Mutating a minibinder against a PadR family transcriptional regulator

The target was a PadR family transcriptional regulator from Bacillota.

Target sequence: MQKEDYIVMILLRLLTVKDLYGYEMMEKLEILSNEYFKLKAGTLYPILHNMEELELIESYEEKADNGRMRKYYCIKNKGRKALKEKKSQWDKYVLMINNIVEGEIIYDN

Starting binder sequence: GLSEAGKRLLLVSEAAKAAGLIPADIFDPNEDYDDDPDFTLEEVYDALADAVDDHLDEIAEVLGMTPDELDALIDEIAEEVRAQ

Modelled complex:
């Protein structure tokens, strides 16, 4: 699924900066995308579960100041490799699209 | 019909939305929730609790309660969600 693929790439990128909890990922993605990505919890959490199954990320709990537990996610080495591969695939895709849209088109006889 | 926990989660989610927080829509009662083990009411609670913890005063103001009252409400919801 192409949409899910670039969402995974973006989430992995966010996690390279620091460990994040689920609400924080939703908030940061919405802000950074200028509200293009308004992920609901029902969309985000299934994606996170799949990323955990693939061992791209792992989770841990940390107690907040008020005593409530927060579940944080952190990127694993396999996730860093996947990010690099997904970025390369994205760059090739964008180059292909731009060559068609912006480049000179000549039909040969 | 929403459960009692779902009704209280909706109340808190609507207050966060009214406060103009990002993300604005954490819980959508009109969304077709499947019996999907990858998404649960407990996960909705987790997202809302985190939002409340990050924006306690703003959300409490919208609800017309003190921050301490909202904090206690979130703990009560947790027990309701986990008891089901």
């Amino acid at each position: 699924m192409q949409k899910e693929d670039y969402i995974v790439m973006i989430l992995l990128r966010l996690l390279t900066v620091k460990d994040l909890y689920g609400y924080e990922m939703m908030e940061k993605l919405e802000i950074l995308s200028n509200e293009y990505f308004k992920l609901k919890a029902g969309t985000l959490y299934p994606i996170l579960h799949n990323m955990e199954e693939l061992e791209l990320i792992e989770s841990y709990e940390e107690k907040a100041d008020n005593g409530r537990m927060r579940k944080y996610y952190c990127i694993k080495n396999k996730g860093r490799k996947a990010l690099k591969e997904k970025k390369s695939q994205w760059d090739k895709y964008v180059l292909m699209i731009n060559n068609i849209v912006e480049g000179e088109i000549i039909y040969d006889n | 019909g929403l459960s009692e926990a779902g009704k209280r989660l909706l109340l808190v989610s609507e207050a966060a939305k009214a406060a103009g927080l990002i993300p604005a829509d954490i819980f959508d009662p009109n969304e077709d929730y499947d019996d999907d083990p990858d998404f649960t009411l407990e996960e909705v609670y987790d997202a809302l609790a985190d939002a409340v913890d990050d924006h306690l005063d703003e959300i409490a103001e919208v609800l017309g309660m003190t921050p301490d009252e909202l904090d206690a409400l979130i703990d009560e919801i947790a027990e309701e969600v986990r008891a089901q």

All structures and binding outcomes described here were predicted by computation, and none was measured.

The first mutant of the binder carried Asp50Glu and Asp71Glu. Asp50 had rested against target Tyr21 and Tyr23 and formed a salt bridge with target Arg70, while Asp71 paired with target Arg68. The mutations weakened predicted affinity. Glu50 reached the backbone of target Tyr23 but lost Arg70, and Glu71 only grazed Arg68, suggesting that the longer acids fitted these sites poorly. The starting design remained the template, the best design so far, on which the next mutant was built.

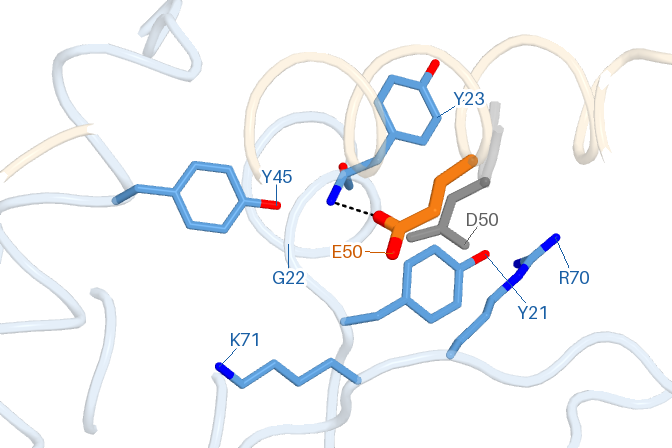
Asp50Glu near target Tyr21, Tyr23 and Arg70, with the old side chain gray, the new one orange and target residues blue. The close-ups each come from a single predicted structure, whose polar contacts are dashed; some don't hold up in repeat predictions, and the text doesn't count them.

Ile22Ser changed a loop residue that lay against target Glu30 and hydrogen-bonded through its backbone to target Tyr23. The mutant was predicted to bind more tightly than the template. Ser22 hydrogen-bonded to Glu30, and the backbones of binder Pro23 and Asp25 gained bonds to target Tyr23 and Ala41, respectively. A hydroxyl probably suited the neighboring carboxylate better than a hydrocarbon did. This mutant became the template.

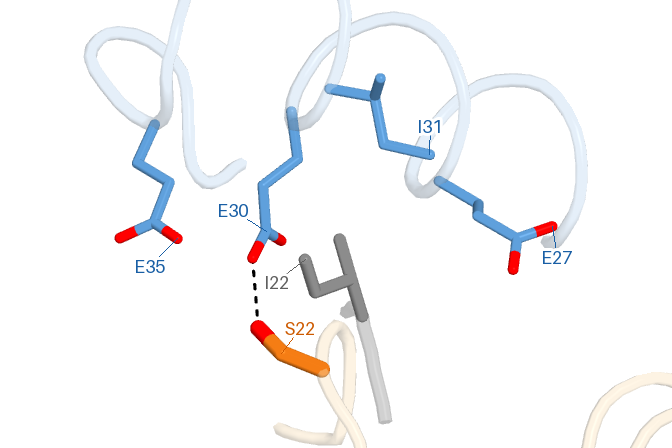
Ile22Ser near target Glu27 and Glu30.

Phe39Pro, Glu43Asp and Leu63Ala came together. Phe39 had covered target Ala41, Gly42, Tyr45 and Pro46, Glu43 had touched target Tyr45 and hydrogen-bonded to His49, and Leu63 had no lasting contact. The computed verdict was a loss. Asp43 kept the same partners and Ala63 stayed off the interface, but Pro39 reached only Gly42, making the missing aromatic ring the likeliest cause.

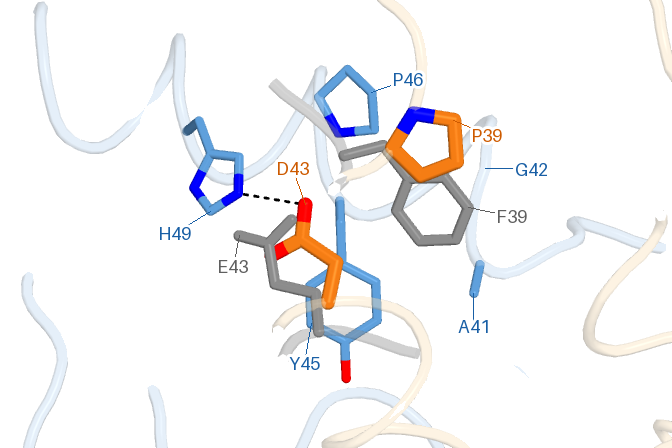
Phe39Pro and Glu43Asp near target Gly42, Tyr45 and His49.

Asp50Asn removed the charge from the residue that touched target Tyr21 and Tyr23 and paired with Arg70. What followed for predicted binding was little net effect, and the template was kept. Asn50 hydrogen-bonded to Arg70, which also lost its salt bridge to binder Asp53, while binder Asp46 gained a bond to target Tyr45. The new hydrogen bonds may have offset the lost charge pairs.

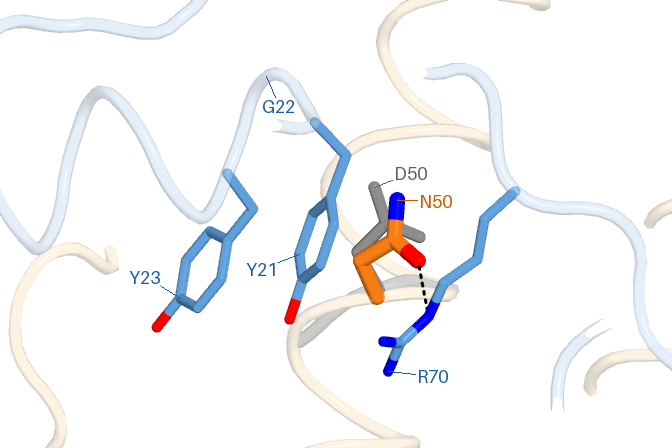
Asp50Asn near target Tyr21, Tyr23 and Arg70.

The next mutant combined Pro37Ser, Phe39His and Asp54Glu. Pro37 had brushed target His49, Phe39 had covered the target patch around Gly42, and Asp54 had bonded to target Tyr21 and Arg70. Against the template, the predicted outcome was a large loss. The binder could not be placed reliably on the target, so no contacts were available to explain it.

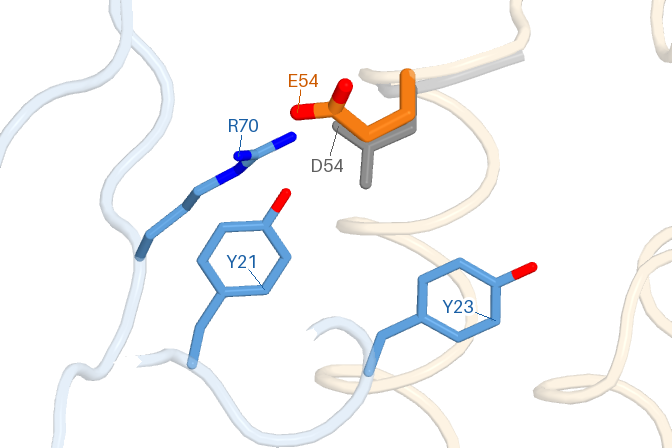
Asp54Glu, laid onto the template's pose, near target Tyr21, Tyr23 and Arg70.

Ala47Asp replaced a methyl group in the binder's second helix that rested on target Tyr45. It greatly weakened predicted affinity. Asp47 hydrogen-bonded to target Tyr45 and the backbone of Tyr23, but binder Asp25 and Ile26 lost their contacts with target Ala41. The new bonds probably could not repay the cost of crowding a charged group into a tight space.

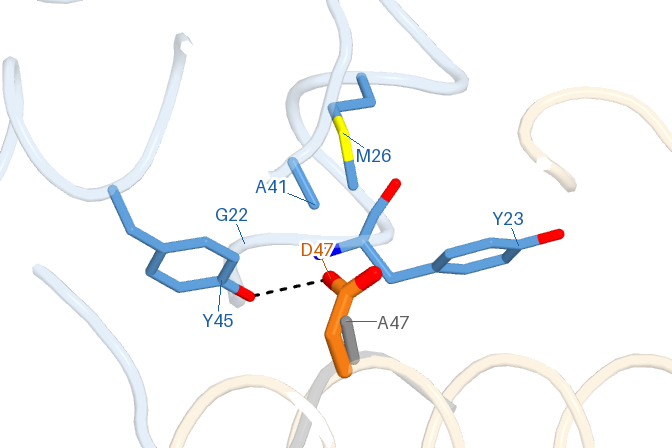
Ala47Asp near target Tyr23, Met26 and Tyr45.

Phe39Lys, Glu43Gln and Asp54Ser altered the ring over target Gly42, the acid bonded to target His49 and the acid held by target Tyr21 and Arg70. The modelled complex was far weaker than the template's. No dependable arrangement of the two proteins emerged, and the effects of the three mutations could not be separated.

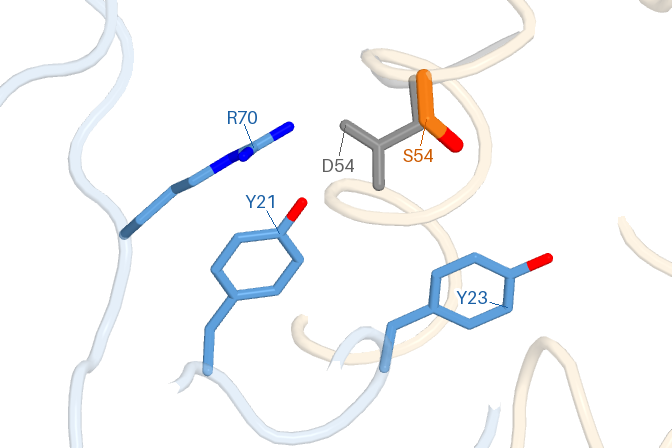
Asp54Ser, laid onto the template's pose, near target Tyr21, Tyr23 and Arg70.

Phe39Leu was tried with Ala51Ile and Asp75His. Phe39 had lain over the target's Gly42 patch, Ala51 against target Tyr23, and Asp75 in a salt bridge with target Arg68. The predicted verdict was a heavy loss. The binder's position became uncertain, leaving open whether the lost ring, the added bulk or the lost charge mattered most.

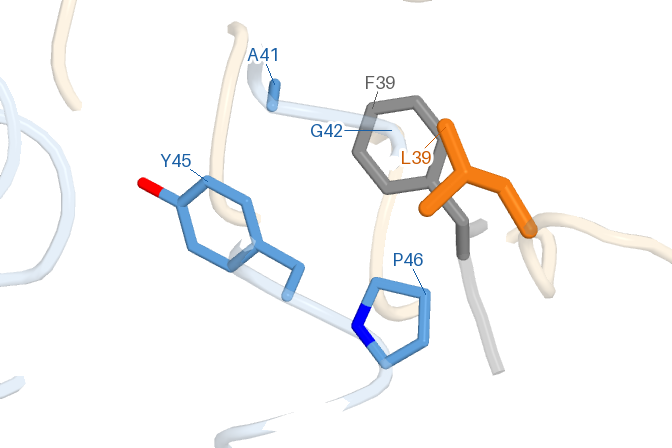
Phe39Leu near target Ala41, Gly42, Tyr45 and Pro46.

The binder was then changed by Phe39His alone, at the ring covering target Ala41, Gly42, Tyr45 and Pro46. Predicted binding was impaired. His39 held no consistent contact, and the backbone bond from binder Asp38 to target His49 disappeared. The smaller, more polar ring seemed a poor match for this largely nonpolar patch.

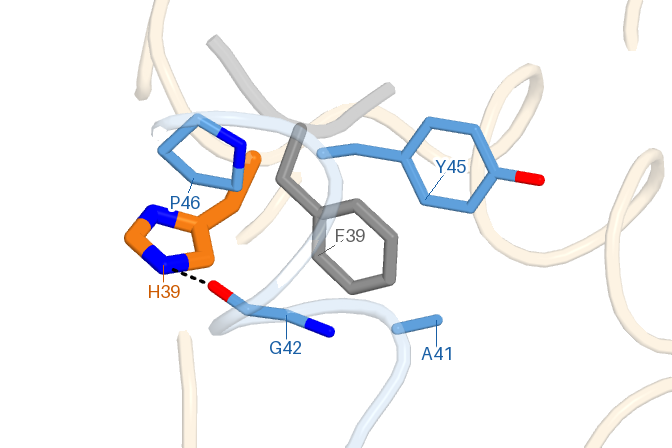
Phe39His near target Ala41, Gly42, Tyr45 and Pro46.

Ala51Arg and Asp71His replaced a small contact with target Tyr23 and a salt bridge with target Arg68. Compared with the template, the computed result was a large loss. Arg51 still lay on Tyr23, while His71 traded Arg68 for target Asn66. Adding a bulky cation and removing an acid may both have been costly near the target's arginines, though neither was tested alone.

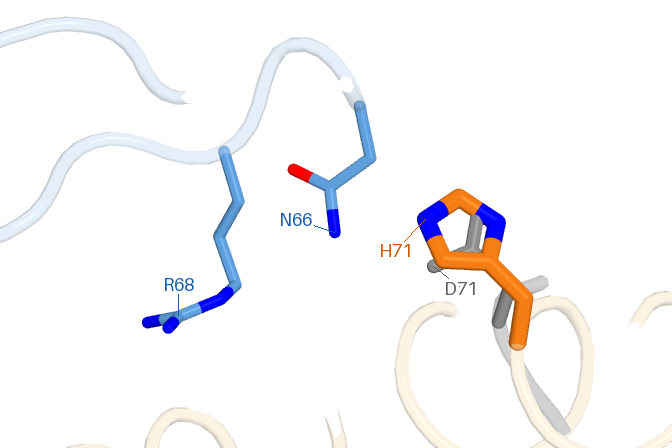
Asp71His near target Asn66 and Arg68.

Pro23Ile changed a loop residue nestled against target Tyr23, Met26 and Glu27, with a backbone bond to that tyrosine. The mutation lowered predicted affinity. Ile23 touched only the tyrosine, and binder Asp25 let go of target Lys40 and Ala41. Proline's constrained backbone had probably held the loop in a shape that fitted the target.

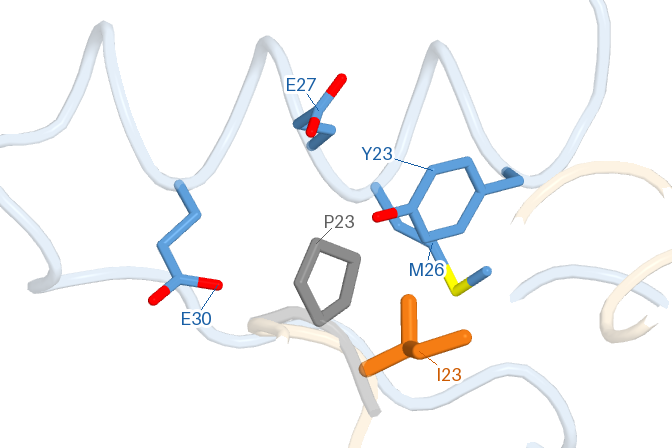
Pro23Ile near target Tyr23, Met26 and Glu27.

Glu43Asp and Ala47Gly shortened two residues that touched target Tyr45, the first also bonding to target His49. This mutant was expected to bind more tightly than the template, and it took over that role. Asp43 kept the same partners, while the backbone of Gly47 gained a hydrogen bond to Tyr45. Glycine usually destabilizes a helix, but here it may have let the tyrosine approach the main chain. Its share of the gain was not isolated.

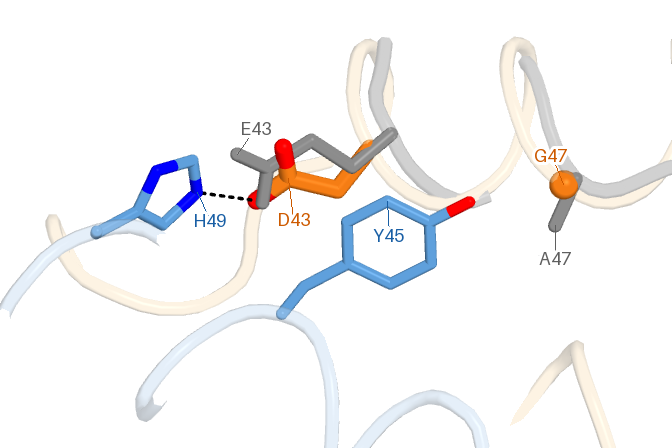
Glu43Asp and Ala47Gly near target Tyr45 and His49.

Ser22Pro removed the hydroxyl bonded to target Glu30. The computed verdict was a loss. Pro22 made a backbone bond to target Tyr23, as the original isoleucine had, and binder Pro23 lost its own. Both nonpolar residues thus fared worse than serine, consistent with a useful polar contact at Glu30.

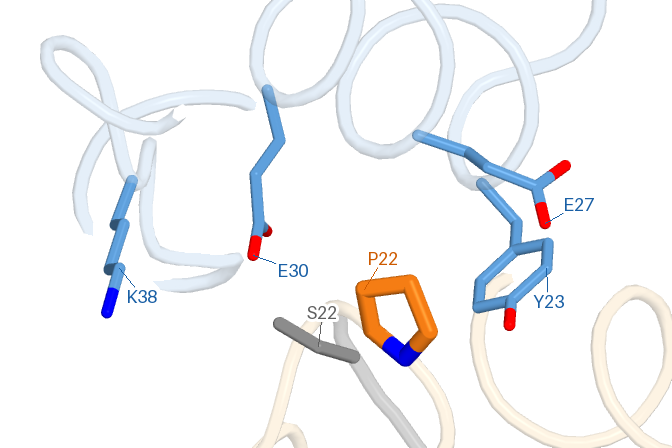
Ser22Pro near target Tyr23, Glu27 and Glu30.

Phe39Tyr added a hydroxyl to the ring that, in this template, touched target Ala41, Gly42 and Tyr45. What followed was weaker predicted binding. Tyr39 kept those partners and also reached target Pro46, although the backbone bond between binder Asp25 and Ala41 was lost. The ring's contacts did not explain the result, but its hydroxyl may have been awkward to accommodate.

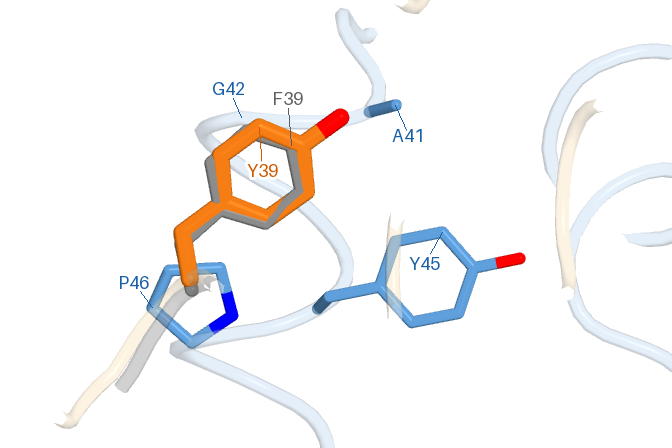
Phe39Tyr near target Ala41, Gly42, Tyr45 and Pro46.

Asp43Tyr, Asp50Gln and Ala51Pro all fell in the second helix. Asp43 had contacted target Tyr45 and His49, Asp50 target Tyr21, Tyr23 and Arg70, and Ala51 target Tyr23. The predicted outcome relative to the template was a steep loss. There was no trustworthy model of the complex to interpret. Proline may have disrupted the helix, but either larger side chain could also have contributed.

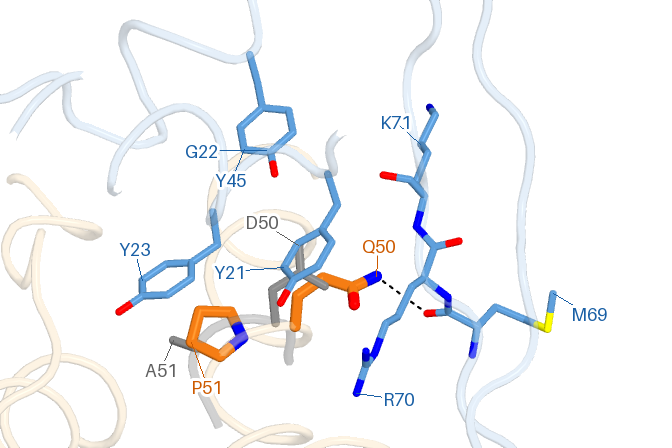
Asp50Gln and Ala51Pro near target Tyr21, Tyr23 and Arg70.

Gly6Gln and Ser13Asn, at first-helix positions without lasting target contacts, were combined with Asp50Asn, at the acid beside target Tyr21, Tyr23 and Arg70. Together they improved predicted affinity, and all three entered the template. Gln6 and Asn13 stayed off the interface. Asn50 again hydrogen-bonded to Arg70, and binder Asp46 engaged target Tyr45. Because Asp50Asn alone had been neutral on an earlier template, these contacts did not settle the cause. The first-helix mutations, or the presence of Asp43 and Gly47, might have made the difference.

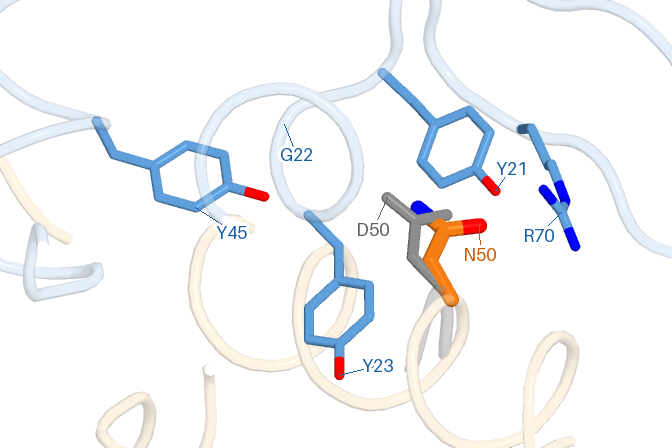
Asp50Asn near target Tyr21, Tyr45 and Arg70.

Asp25Trp and Asp54Val exchanged two acids for hydrophobic residues. Asp25 had touched target Lys40 and shared a backbone bond with Ala41, while Asp54 bonded to target Tyr21 and Arg70 close to the like-charged Glu27. The mutant was predicted to bind far less tightly than the template. Trp25 retained only Lys40, and Val54 leaned on target Tyr23. The lost polar bonds apparently outweighed any relief of charge repulsion.

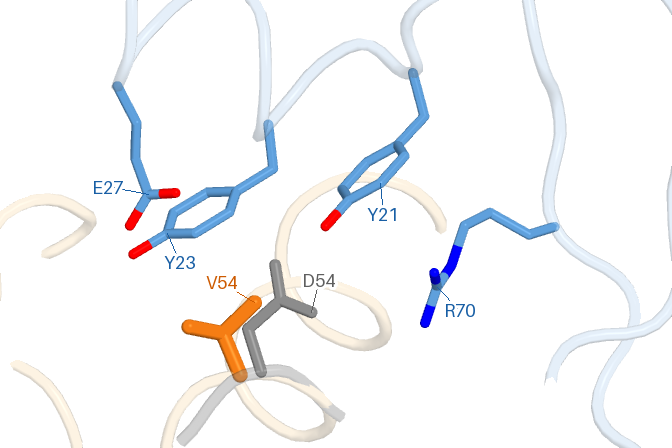
Asp54Val near target Tyr21, Tyr23, Glu27 and Arg70.

Asp46Asn neutralized a residue that lay against target Tyr45 and hydrogen-bonded to it. The predicted verdict was a loss. Asn46 only skimmed target Tyr45 and Lys71, binder Gly47 lost its bond to Tyr45, and binder Asn50 parted from target Arg70. The carboxylate, a stronger hydrogen-bond acceptor than the amide, may have helped seat this stretch of helix.

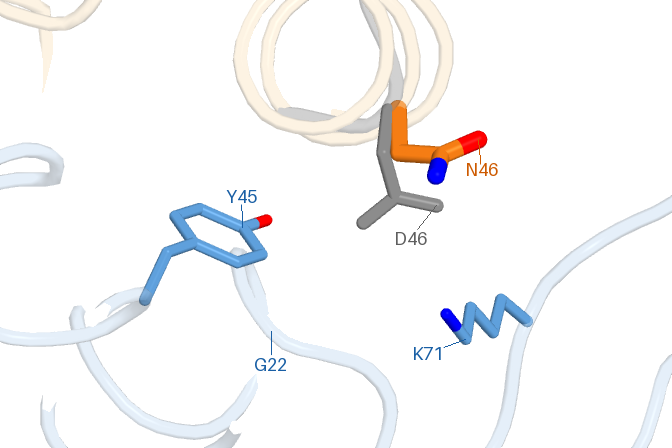
Asp46Asn near target Gly22, Tyr45 and Lys71.

Another mutant carried Gly47Phe, Asn50Asp and Asp53Thr. Gly47 had bonded to target Tyr45, Asn50 to target Arg70, and Asp53 to target Asn66 and Arg68. Predicted binding was severely impaired. Phe47 touched target Tyr23, Met26, Ala41 and Tyr45, but binder Pro23, Asp25 and Ile26 all lost contacts, as though the ring had wedged their loop away. Asp50 regained its salt bridge with Arg70, whereas Thr53 made only a hydrogen bond to Arg68, so the ring could not be blamed alone.

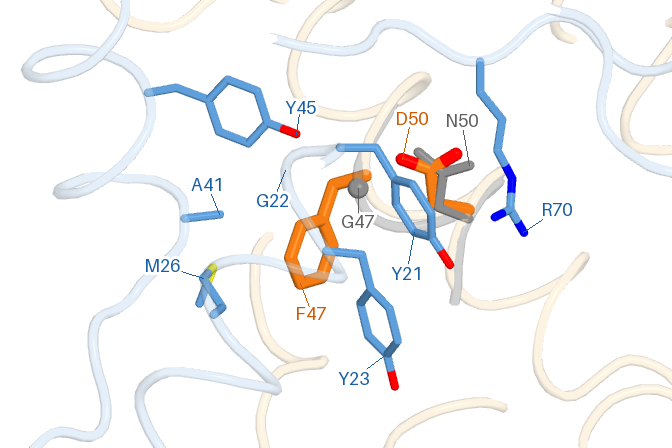
Asn50Asp and Gly47Phe near target Tyr23, Met26, Tyr45 and Arg70.

The best design overall carried Gly6Gln, Ser13Asn, Ile22Ser, Glu43Asp, Ala47Gly and Asp50Asn. It was predicted to bind far better than the starting design, with a confidently modelled interface.

Final binder sequence: GLSEAQKRLLLVNEAAKAAGLSPADIFDPNEDYDDDPDFTLEDVYDGLANAVDDHLDEIAEVLGMTPDELDALIDEIAEEVRAQ

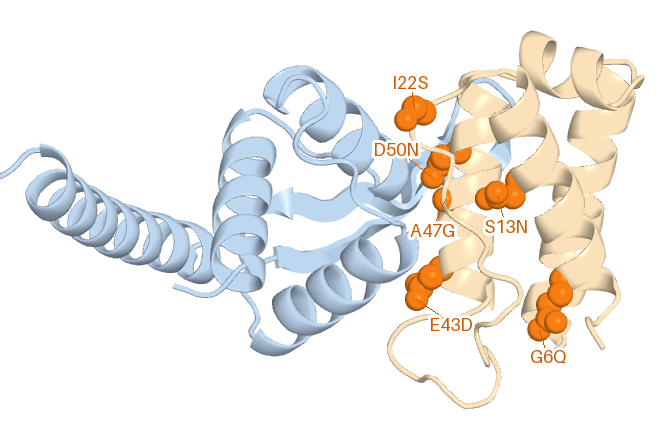
The final complex, with the target pale blue, the binder pale orange and the side chains that differ from the start as orange spheres.

In the binder's loops, the predictions favored a small hydrogen-bond donor at position 22 facing target Glu30, proline at 23 against target Tyr23, and a backbone bond from 25 to target Ala41. At 39 they favored phenylalanine over the target patch from Ala41 to Pro46, where even histidine and tyrosine fell short.

Along the second helix, they favored very little bulk at 47 and an acid at 46, both facing target Tyr45. Either acid at 43 reached target His49, and either aspartate or asparagine at 50 served target Arg70. The best design also kept Ala51 against target Tyr23, Asp54 with target Tyr21 and Arg70, and Asp53, Asp71 and Asp75 around target Arg68, although these positions were mutated only in combinations.

The predictions disfavored an acid at 47 and, on the less direct evidence of combined mutations, bulk at 47 or 51, proline within the second helix, and loss of the acids at 53, 54, 71 and 75. Extra contacts at one residue were no gain in predicted binding when the binder's loop around positions 23 to 26 lost its own.